# Reading a nanobody's interface with a hemerythrin-like protein

The target is a hemerythrin-like domain-containing protein.

Target sequence: MVSGPGLKQVDSHAAIHEAALSEARELNDILTQLLKDEQKEKALEIAYITVEHWETRTLRHAEAEENGLYKDLVEESPELENDVIALTRDHNTMRYFVKKIKETLENEGINDEVLQQFHALVHVDMFHNLEEERILPHH

Starting nanobody, numbered sequentially along the chain: QVQLQESGGGLVQAGGSLRLSCAASGSSFIFKLMGWYRQAPGKQREFVAISFGEAAAYAGSVKGRFTISRDNAKNTVYLQMNSLEPEDTAVYYCNVLDRGRDYWGQGTQVTVSA

In silico complex, binder last:
Amino acid sequence: MVSGPGLKQVDSHAAIHEAALSEARELNDILTQLLKDEQKEKALEIAYITVEHWETRTLRHAEAEENGLYKDLVEESPELENDVIALTRDHNTMRYFVKKIKETLENEGINDEVLQQFHALVHVDMFHNLEEERILPHH
Amino acid sequence: QVQLQESGGGLVQAGGSLRLSCAASGSSFIFKLMGWYRQAPGKQREFVAISFGEAAAYAGSVKGRFTISRDNAKNTVYLQMNSLEPEDTAVYYCNVLDRGRDYWGQGTQVTVSA
């Protein structure tokens, strides 16, 4: 059940991040089962949609944060500059993993290394979201 | 029980367009992973497109010509097929992957004439 109209902007921001992360975990679980069942063609299809999910839900949102929210945070609270640099580093780590996954899918297809990298993305994003919640203004 | 109903197939000349629809029923929650496959006579069923939330992925043979979209409120997925070629002639099947199970519709015939 979604809260009524009094939901704060920070709470909505966190809910959006948790939904995207939960969806990524769901896709990883599907990939894991498909690979165990030796359904490699279906697993490759799911791997490609998992990449698109990261690019459209998480990394486009990350780009918007870097160009808006993060700049506003540092402008309002200069003492947060190092925290914002660290948050941006997390985004770049995720971009690196997505790039590596895409290269592997194109050159080798779906394999255990790709699945490990999808799990790594979930872990990086999970810790990133916790740290972001710590530094965002509360309302 | 999940039930899938496709519509929108038909006969079209090469270069034409069709829009397929697939409504999913039999569950109160929105299916996240919905897609389209096709099967030409004498061939294996092949992947066409898949949607998960805002994300979409396509087979190479249809990329740039076909667009998958969805309406979560109606638990419905669409396939916009442009620049159709005779090689696109097939029965098109809607697919839902939910909790490890594939659900398939009855299919809708698409025929592209020269």
């Amino acid at each position: 059940m979604v809260s009524g109209p009094g939901l704060k902007q920070v709470d909505s921001h966190a809910a959006i991040h948790e939904a995207a992360l939960s969806e990524a975990r769901e896709l990883n679980d599907i990939l894991t089962q498909l690979l165990k069942d030796e359904q490699k063609e279906k697993a490759l299809e799911i791997a490609y949609i998992t990449v698109e999910h990261w690019e459209t839900r998480t990394l486009r949102h990350a780009e918007a944060e870097e160009n808006g929210l993060y700049k506003d945070l540092v402008e309002e609270s200069p003492e947060l500059e190092n925290d914002v640099i660290a948050l941006t580093r997390d985004h770049n780590t995720m971009r690196y993993f997505v790039k590596k996954i895409k290269e592997t899918l194109e050159n080798e297809g779906i394999n255990d290394e790709v699945l490990q990298q999808f799990h790594a993305l979930v872990h990086v994003d999970m810790f990133h979201n916790l740290e972001e919640e710590r530094i965002l203004p509360h309302h | 029980q999940v039930q899938l109903q496709e519509s929108g197939g038909g006969l079209v000349q090469a270069g034409g367009s069709l829009r397929l629809s697939c409504a999913a029923s039999g569950s109160s929650f929105i299916f996240k992973l919905m897609g389209w496959y096709r099967q030409a006579p004498g061939k294996q069923r092949e992947f066409v497109a898949i949607s998960f939330g805002e994300a979409a992925a396509y087979a190479g043979s249809v990329k740039g010509r076909f667009t998958i979209s969805r309406d979560n409120a109606k638990n419905t997925v669409y396939l916009q097929m442009n620049s159709l070629e005779p090689e696109d002639t097939a029965v098109y099947y809607c697919n839902v992957l939910d909790r490890g199970r594939d659900y398939w519709g009855q299919g809708t015939q698409v025929t592209v004439s020269a």

Every structure and binding outcome here is a computed prediction, and none has been measured.

## CDR2 and its surroundings

The binder's A56, in CDR2, only grazes the target's I49 and E52. Is A56→T predicted to weaken the interaction?

Result: No, the interaction is essentially unaffected. Threonine grazes the same residues, so its extra atoms seem to find little use. The starting design remains the running best.

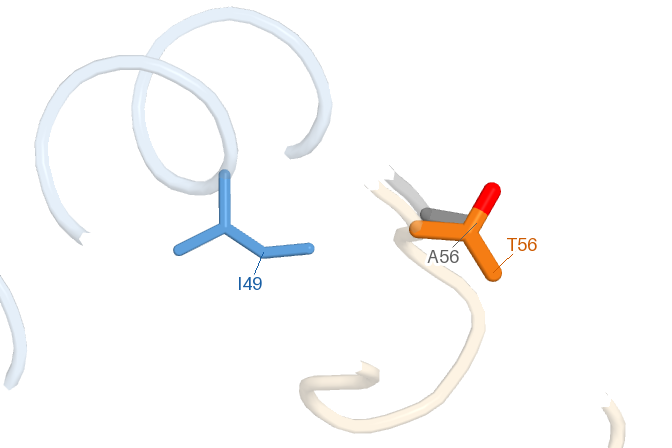
A56→T beside the target's I49, with the old side chain gray, the new one orange and target residues blue. Dashes in these pictures mark polar contacts in a single prediction; only those that persist from model to model count as bonds in the text.

The binder's S51 lightly touches the target's I49. If S51→A were made, would predicted binding suffer?

Result: No, it would hold steady. Alanine keeps that light touch, suggesting that the serine hydroxyl is dispensable. The mutation is not kept.

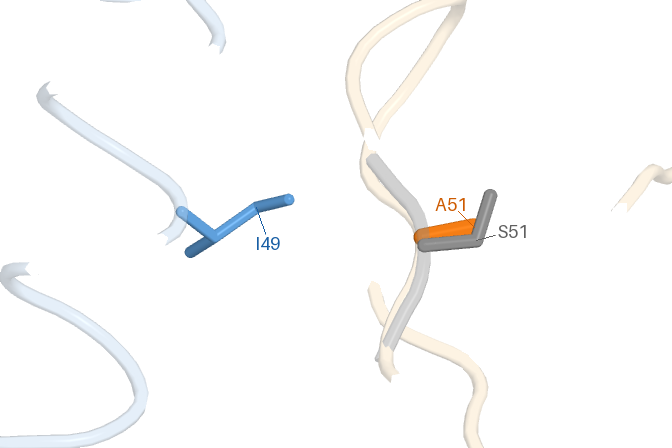
S51→A beside the target's I49.

On the binder, L33 in CDR1 packs against the target's I46, F52 covers its E23, L27, I49 and H53, and D102 in CDR3 forms a salt bridge with its K42. Is a candidate with L33→I, F52→N, A56→K and D102→W predicted to be better, worse or the same as the running best?

Result: Much worse, with no reliable binding pose. Losing both a broad aromatic surface and a charge pair could explain it, though no single mutation can be blamed.

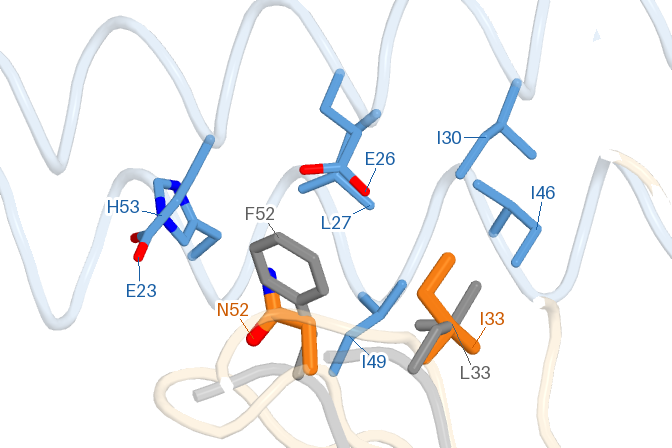
F52→N and L33→I laid onto the running best's pose, near the target's E23, L27, I46, I49 and H53.

The binder's A57 rests on the target's Y48 and I49, while L97 in CDR3 skims its I30, K42 and I46. Do S51→T, F52→L, A57→L and L97→V together push predicted affinity up or down?

Result: Down, sharply, and the model cannot place the binder with confidence. Leucine preserves hydrophobicity at position 52 but lacks the flat ring, one possible cause among several.

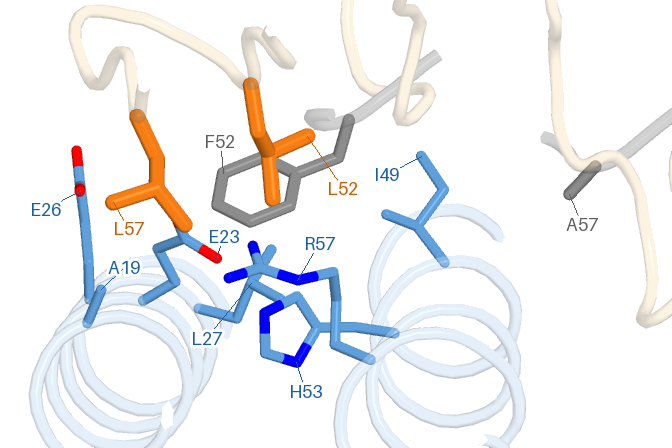
F52→L and A57→L near the target's E23, L27, I49 and H53.

The binder's A55 nestles against the target's I49, E52 and H53. Do S51→T, A55→L and D102→N strengthen predicted binding?

Result: No, binding gets far weaker, and no dependable pose emerges. Leucine may crowd a space that suits alanine, and asparagine lacks the charge to pair with the target's K42. These effects are not separated.

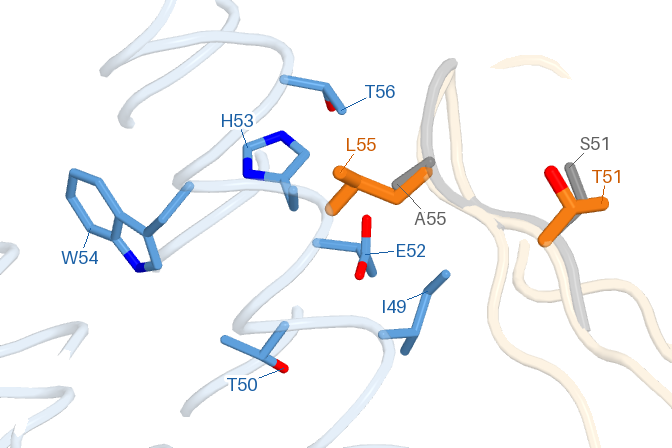
A55→L and S51→T laid onto the running best's pose, near the target's I49, E52 and H53.

The binder's I50 lies against the target's I49, and L33 against its I46. Are L33→W, I50→D, S51→Y and A56→D predicted to weaken the interaction?

Result: Yes, they weaken it greatly, leaving the pose uncertain. The candidate brings large rings and negative charges toward a hydrophobic patch bordered by glutamates, so crowding and repulsion are both plausible.

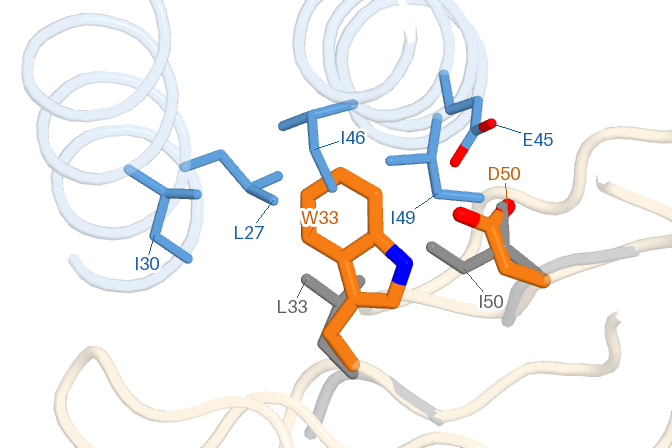
L33→W and I50→D laid onto the running best's pose, near the target's L27, E45, I46 and I49.

The binder's E54 has no lasting contact with the target. If E54→S were made, would predicted binding suffer?

Result: Yes, binding would suffer, though less than with the preceding combinations, and the pose becomes unreliable. The contacts do not explain this. Longer-range attraction to the target's R57 is only a guess.

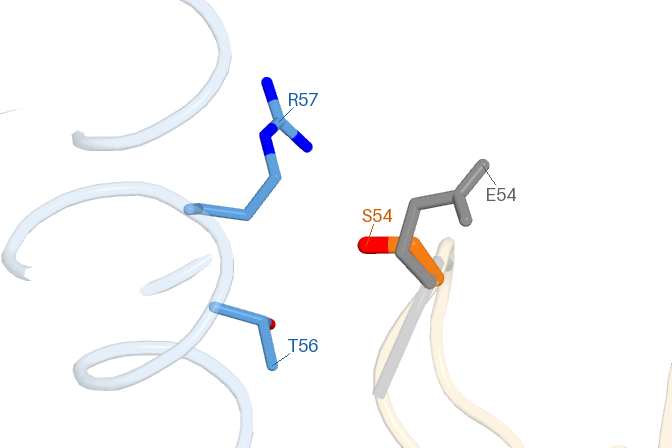
E54→S near the target's T56 and R57.

The binder's framework-adjacent CDR3 residue N95 hydrogen-bonds to the target's K42. With F52→L, A56→M and N95→E, is predicted binding better, worse or the same?

Result: Far worse, with no convincing pose. Glutamate could in principle pair with lysine, but this candidate also gives up the ring at position 52. Each candidate replacing F52 falls steeply, although always with other mutations present.

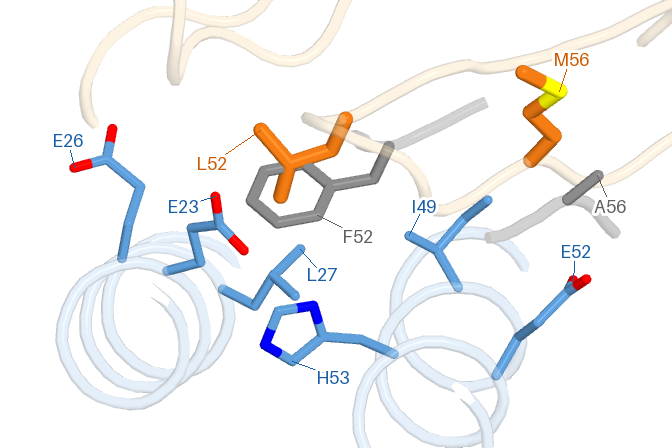
F52→L and A56→M near the target's E23, L27, I49, E52 and H53.

## CDR3 and CDR1 beside the target's K42, I46 and E26

The binder's L97 sits within light reach of the target's I30, K42 and I46. Does L97→R push predicted affinity up or down?

Result: Down, by a large margin, and the binder has no trustworthy placement. This mutation acts alone. A long, positive side chain probably fits poorly between hydrophobic residues and a lysine, so even a light contact can constrain the chemistry.

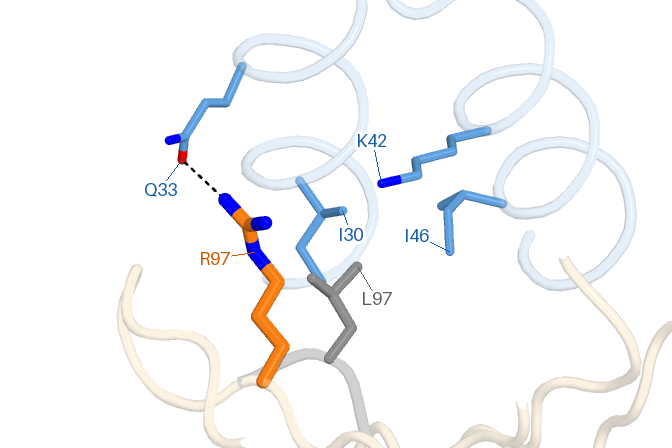
L97→R near the target's I30, Q33, K42 and I46.

The binder's K32, in CDR1, makes a salt bridge with the target's E26. Does K32→E strengthen predicted binding?

Result: No, binding gets much weaker, and no firm pose is found. Reversing the charge probably turns attraction into repulsion from the target's E26 and nearby E23.

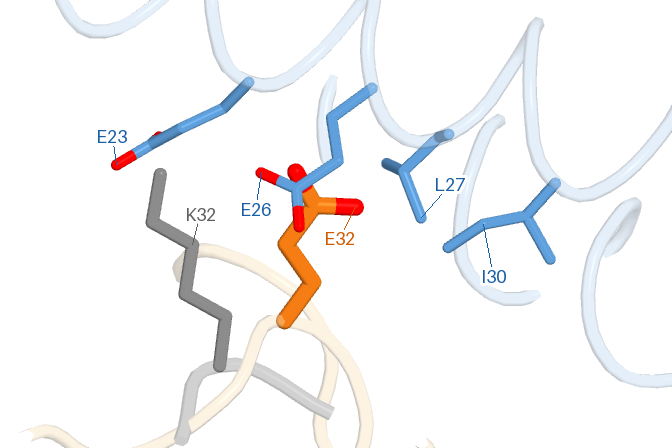
K32→E laid onto the running best's pose, near the target's E23 and E26.

Next door, the binder's L33 leans on the target's I46. Is L33→Y predicted to weaken the interaction?

Result: Yes, it weakens it severely, and the pose is again in doubt. Tyrosine is probably too bulky for this spot, which would also fit the earlier candidate carrying tryptophan here. The starting design is still the running best.

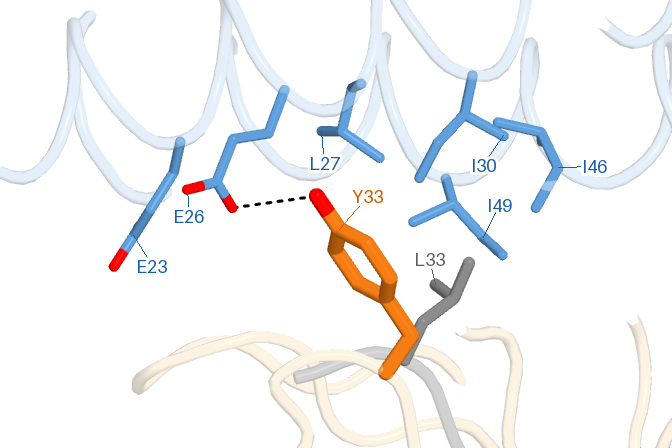
L33→Y near the target's L27, I30, I46 and I49.

## The central patch and its rim

The binder's L33 meets the target's I46, A56 grazes its I49 and E52, and D102 pairs with its K42, while R99 in CDR3 has no regular partner. If L33→I, A56→Y, R99→G and D102→E were made, would predicted binding suffer?

Result: No, binding would actually improve, and this candidate becomes the running best. The binder's I33 still packs against I46, Y56 remains peripheral, and G99 makes no steady contact. E102 keeps the salt bridge and also lies against K42, perhaps thanks to its longer reach.

Elsewhere, the binder's L97 settles onto the target's K42 and I46, while F52 loses its packing with I49. A closer fit around K42 may explain the gain, but the credit belongs to the mutations as a group.

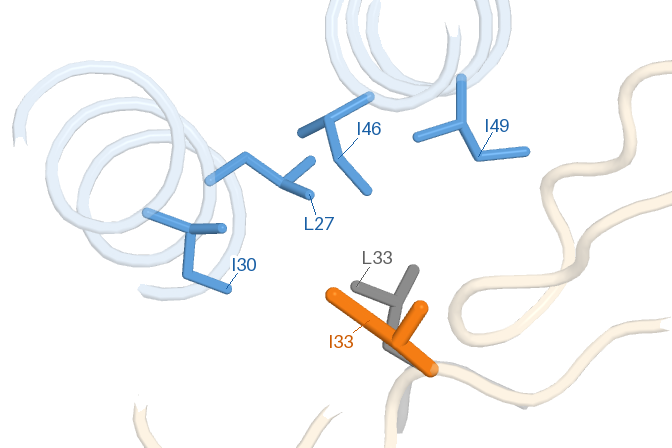
L33→I near the target's L27, I30, I46 and I49.

The binder's G53, in CDR2, makes no consistent contact with the target. Is the G53→V candidate predicted to be better, worse or the same as the running best?

Result: The same, or nearly so. Valine reaches the target's E23, but a new contact need not bring a gain, perhaps because this partner is charged and exposed. The running best keeps its glycine.

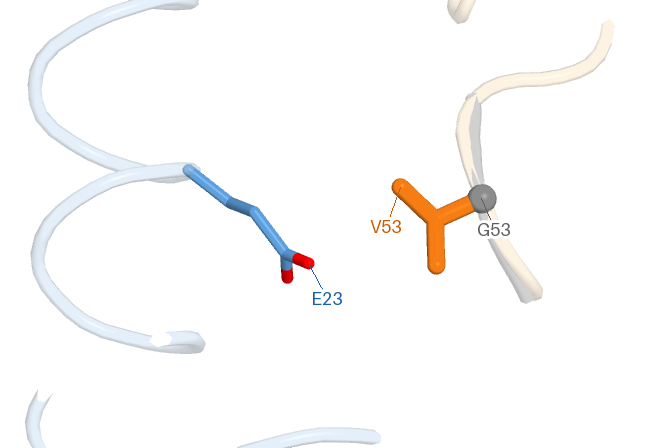
G53→V beside the target's E23.

The binder's F29 in CDR1, like G53, has no steady partner, whereas A57 rests on the target's Y48 and I49. Do F29→I, G53→V and A57→V push predicted affinity up or down?

Result: Up, and all three mutations enter the running best. The binder's V57 extends its packing to the target's E52, V53 meets E23, and I29 still has no steady contact. The binder's I33 also gains the target's L27, and I50 gains E45.

Fuller packing is a plausible reason. G53→V did little alone, which points to the other mutations or the combination. The binder's K32 loses its salt bridge with E26, so the earlier cost of K32→E may owe more to repulsion than to the missing bridge.

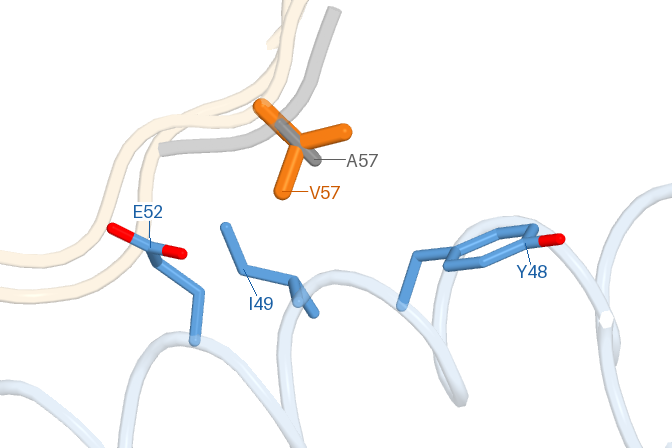
A57→V near the target's Y48, I49 and E52.

The binder's F31, in CDR1, just brushes the target's E23 and E26. Does F31→G strengthen predicted binding?

Result: Yes, it strengthens binding, and the mutation joins the running best. Glycine retains only a faint touch on E26, so added contact is not the explanation. Removing a bulky ring from an acidic edge, or freeing the loop, may help the binder settle.

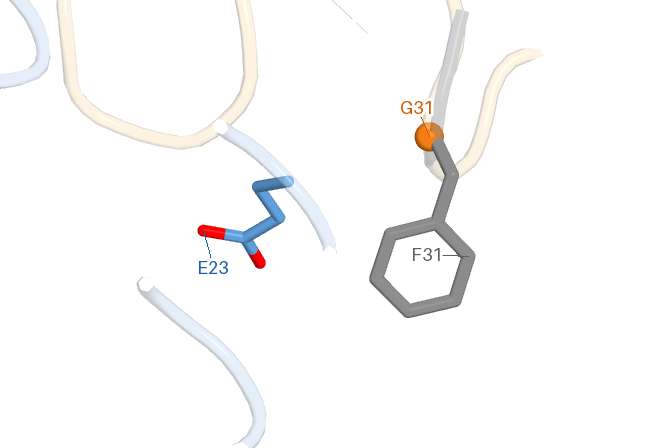
F31→G near the target's E23.

The binder's V53 now contacts the target's E23, Y56 grazes its I49 and E52, V57 covers its Y48, I49 and E52, and L97 packs against its I46. Are V53→G, Y56→A, V57→A and L97→D predicted to weaken the interaction?

Result: Yes, they weaken it drastically, and no credible pose remains. The CDR2 mutations restore residues that the starting design tolerated, so suspicion falls on the charge placed beside the target's I46. That would agree with L97→R, though L97→D is not tested alone.

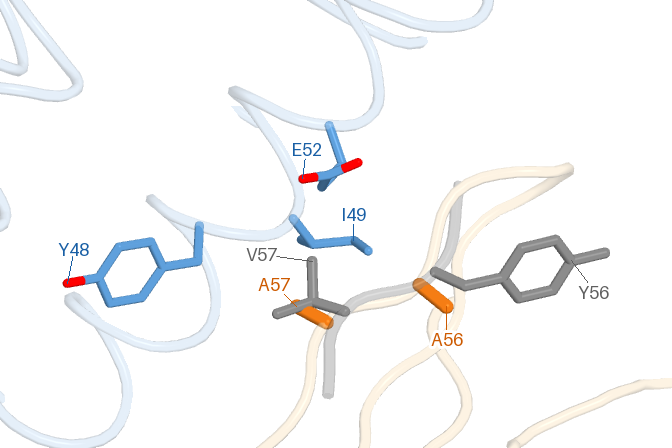
V57→A and Y56→A near the target's Y48, I49 and E52.

## What the target wants

The best design overall is the F31→G candidate, which also carries F29→I, L33→I, G53→V, A56→Y, A57→V, R99→G and D102→E. It is predicted to bind far better than the start, with moderate confidence in the modelled interface.

Final sequence: QVQLQESGGGLVQAGGSLRLSCAASGSSIIGKIMGWYRQAPGKQREFVAISFVEAYVYAGSVKGRFTISRDNAKNTVYLQMNSLEPEDTAVYYCNVLDGGREYWGQGTQVTVSA

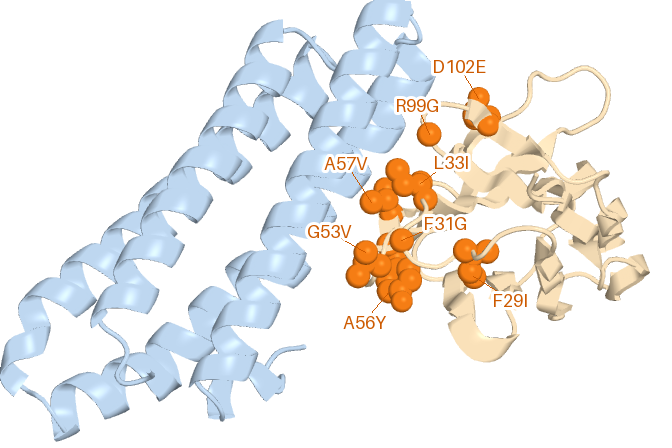
The final complex, with the target pale blue, the binder pale orange and side chains that differ from the start as orange spheres.

The predictions favor a close hydrophobic fit over the target's helical L27, I46, Y48 and I49. The binder supplies it with aliphatic side chains at 33, 50, 57 and 97, a small alanine at 55, and the ring of F52, which also reaches the target's E23 and H53. Support for positions 50, 52 and 55 comes only from contacts and combined mutations.

At the polar edge, the favored designs surround the target's K42 with an acid at binder position 102 and hydrogen bonds from N95 and the framework's Y37. The binder's Y37 and F47 also engage the target's E45. Glycine is preferred to phenylalanine at binder position 31, and E54 is worth keeping despite its lack of steady contacts.

On the binder, the predictions argue against large aromatics at 33, charge at 97, and an acid at 32 facing the target's E26.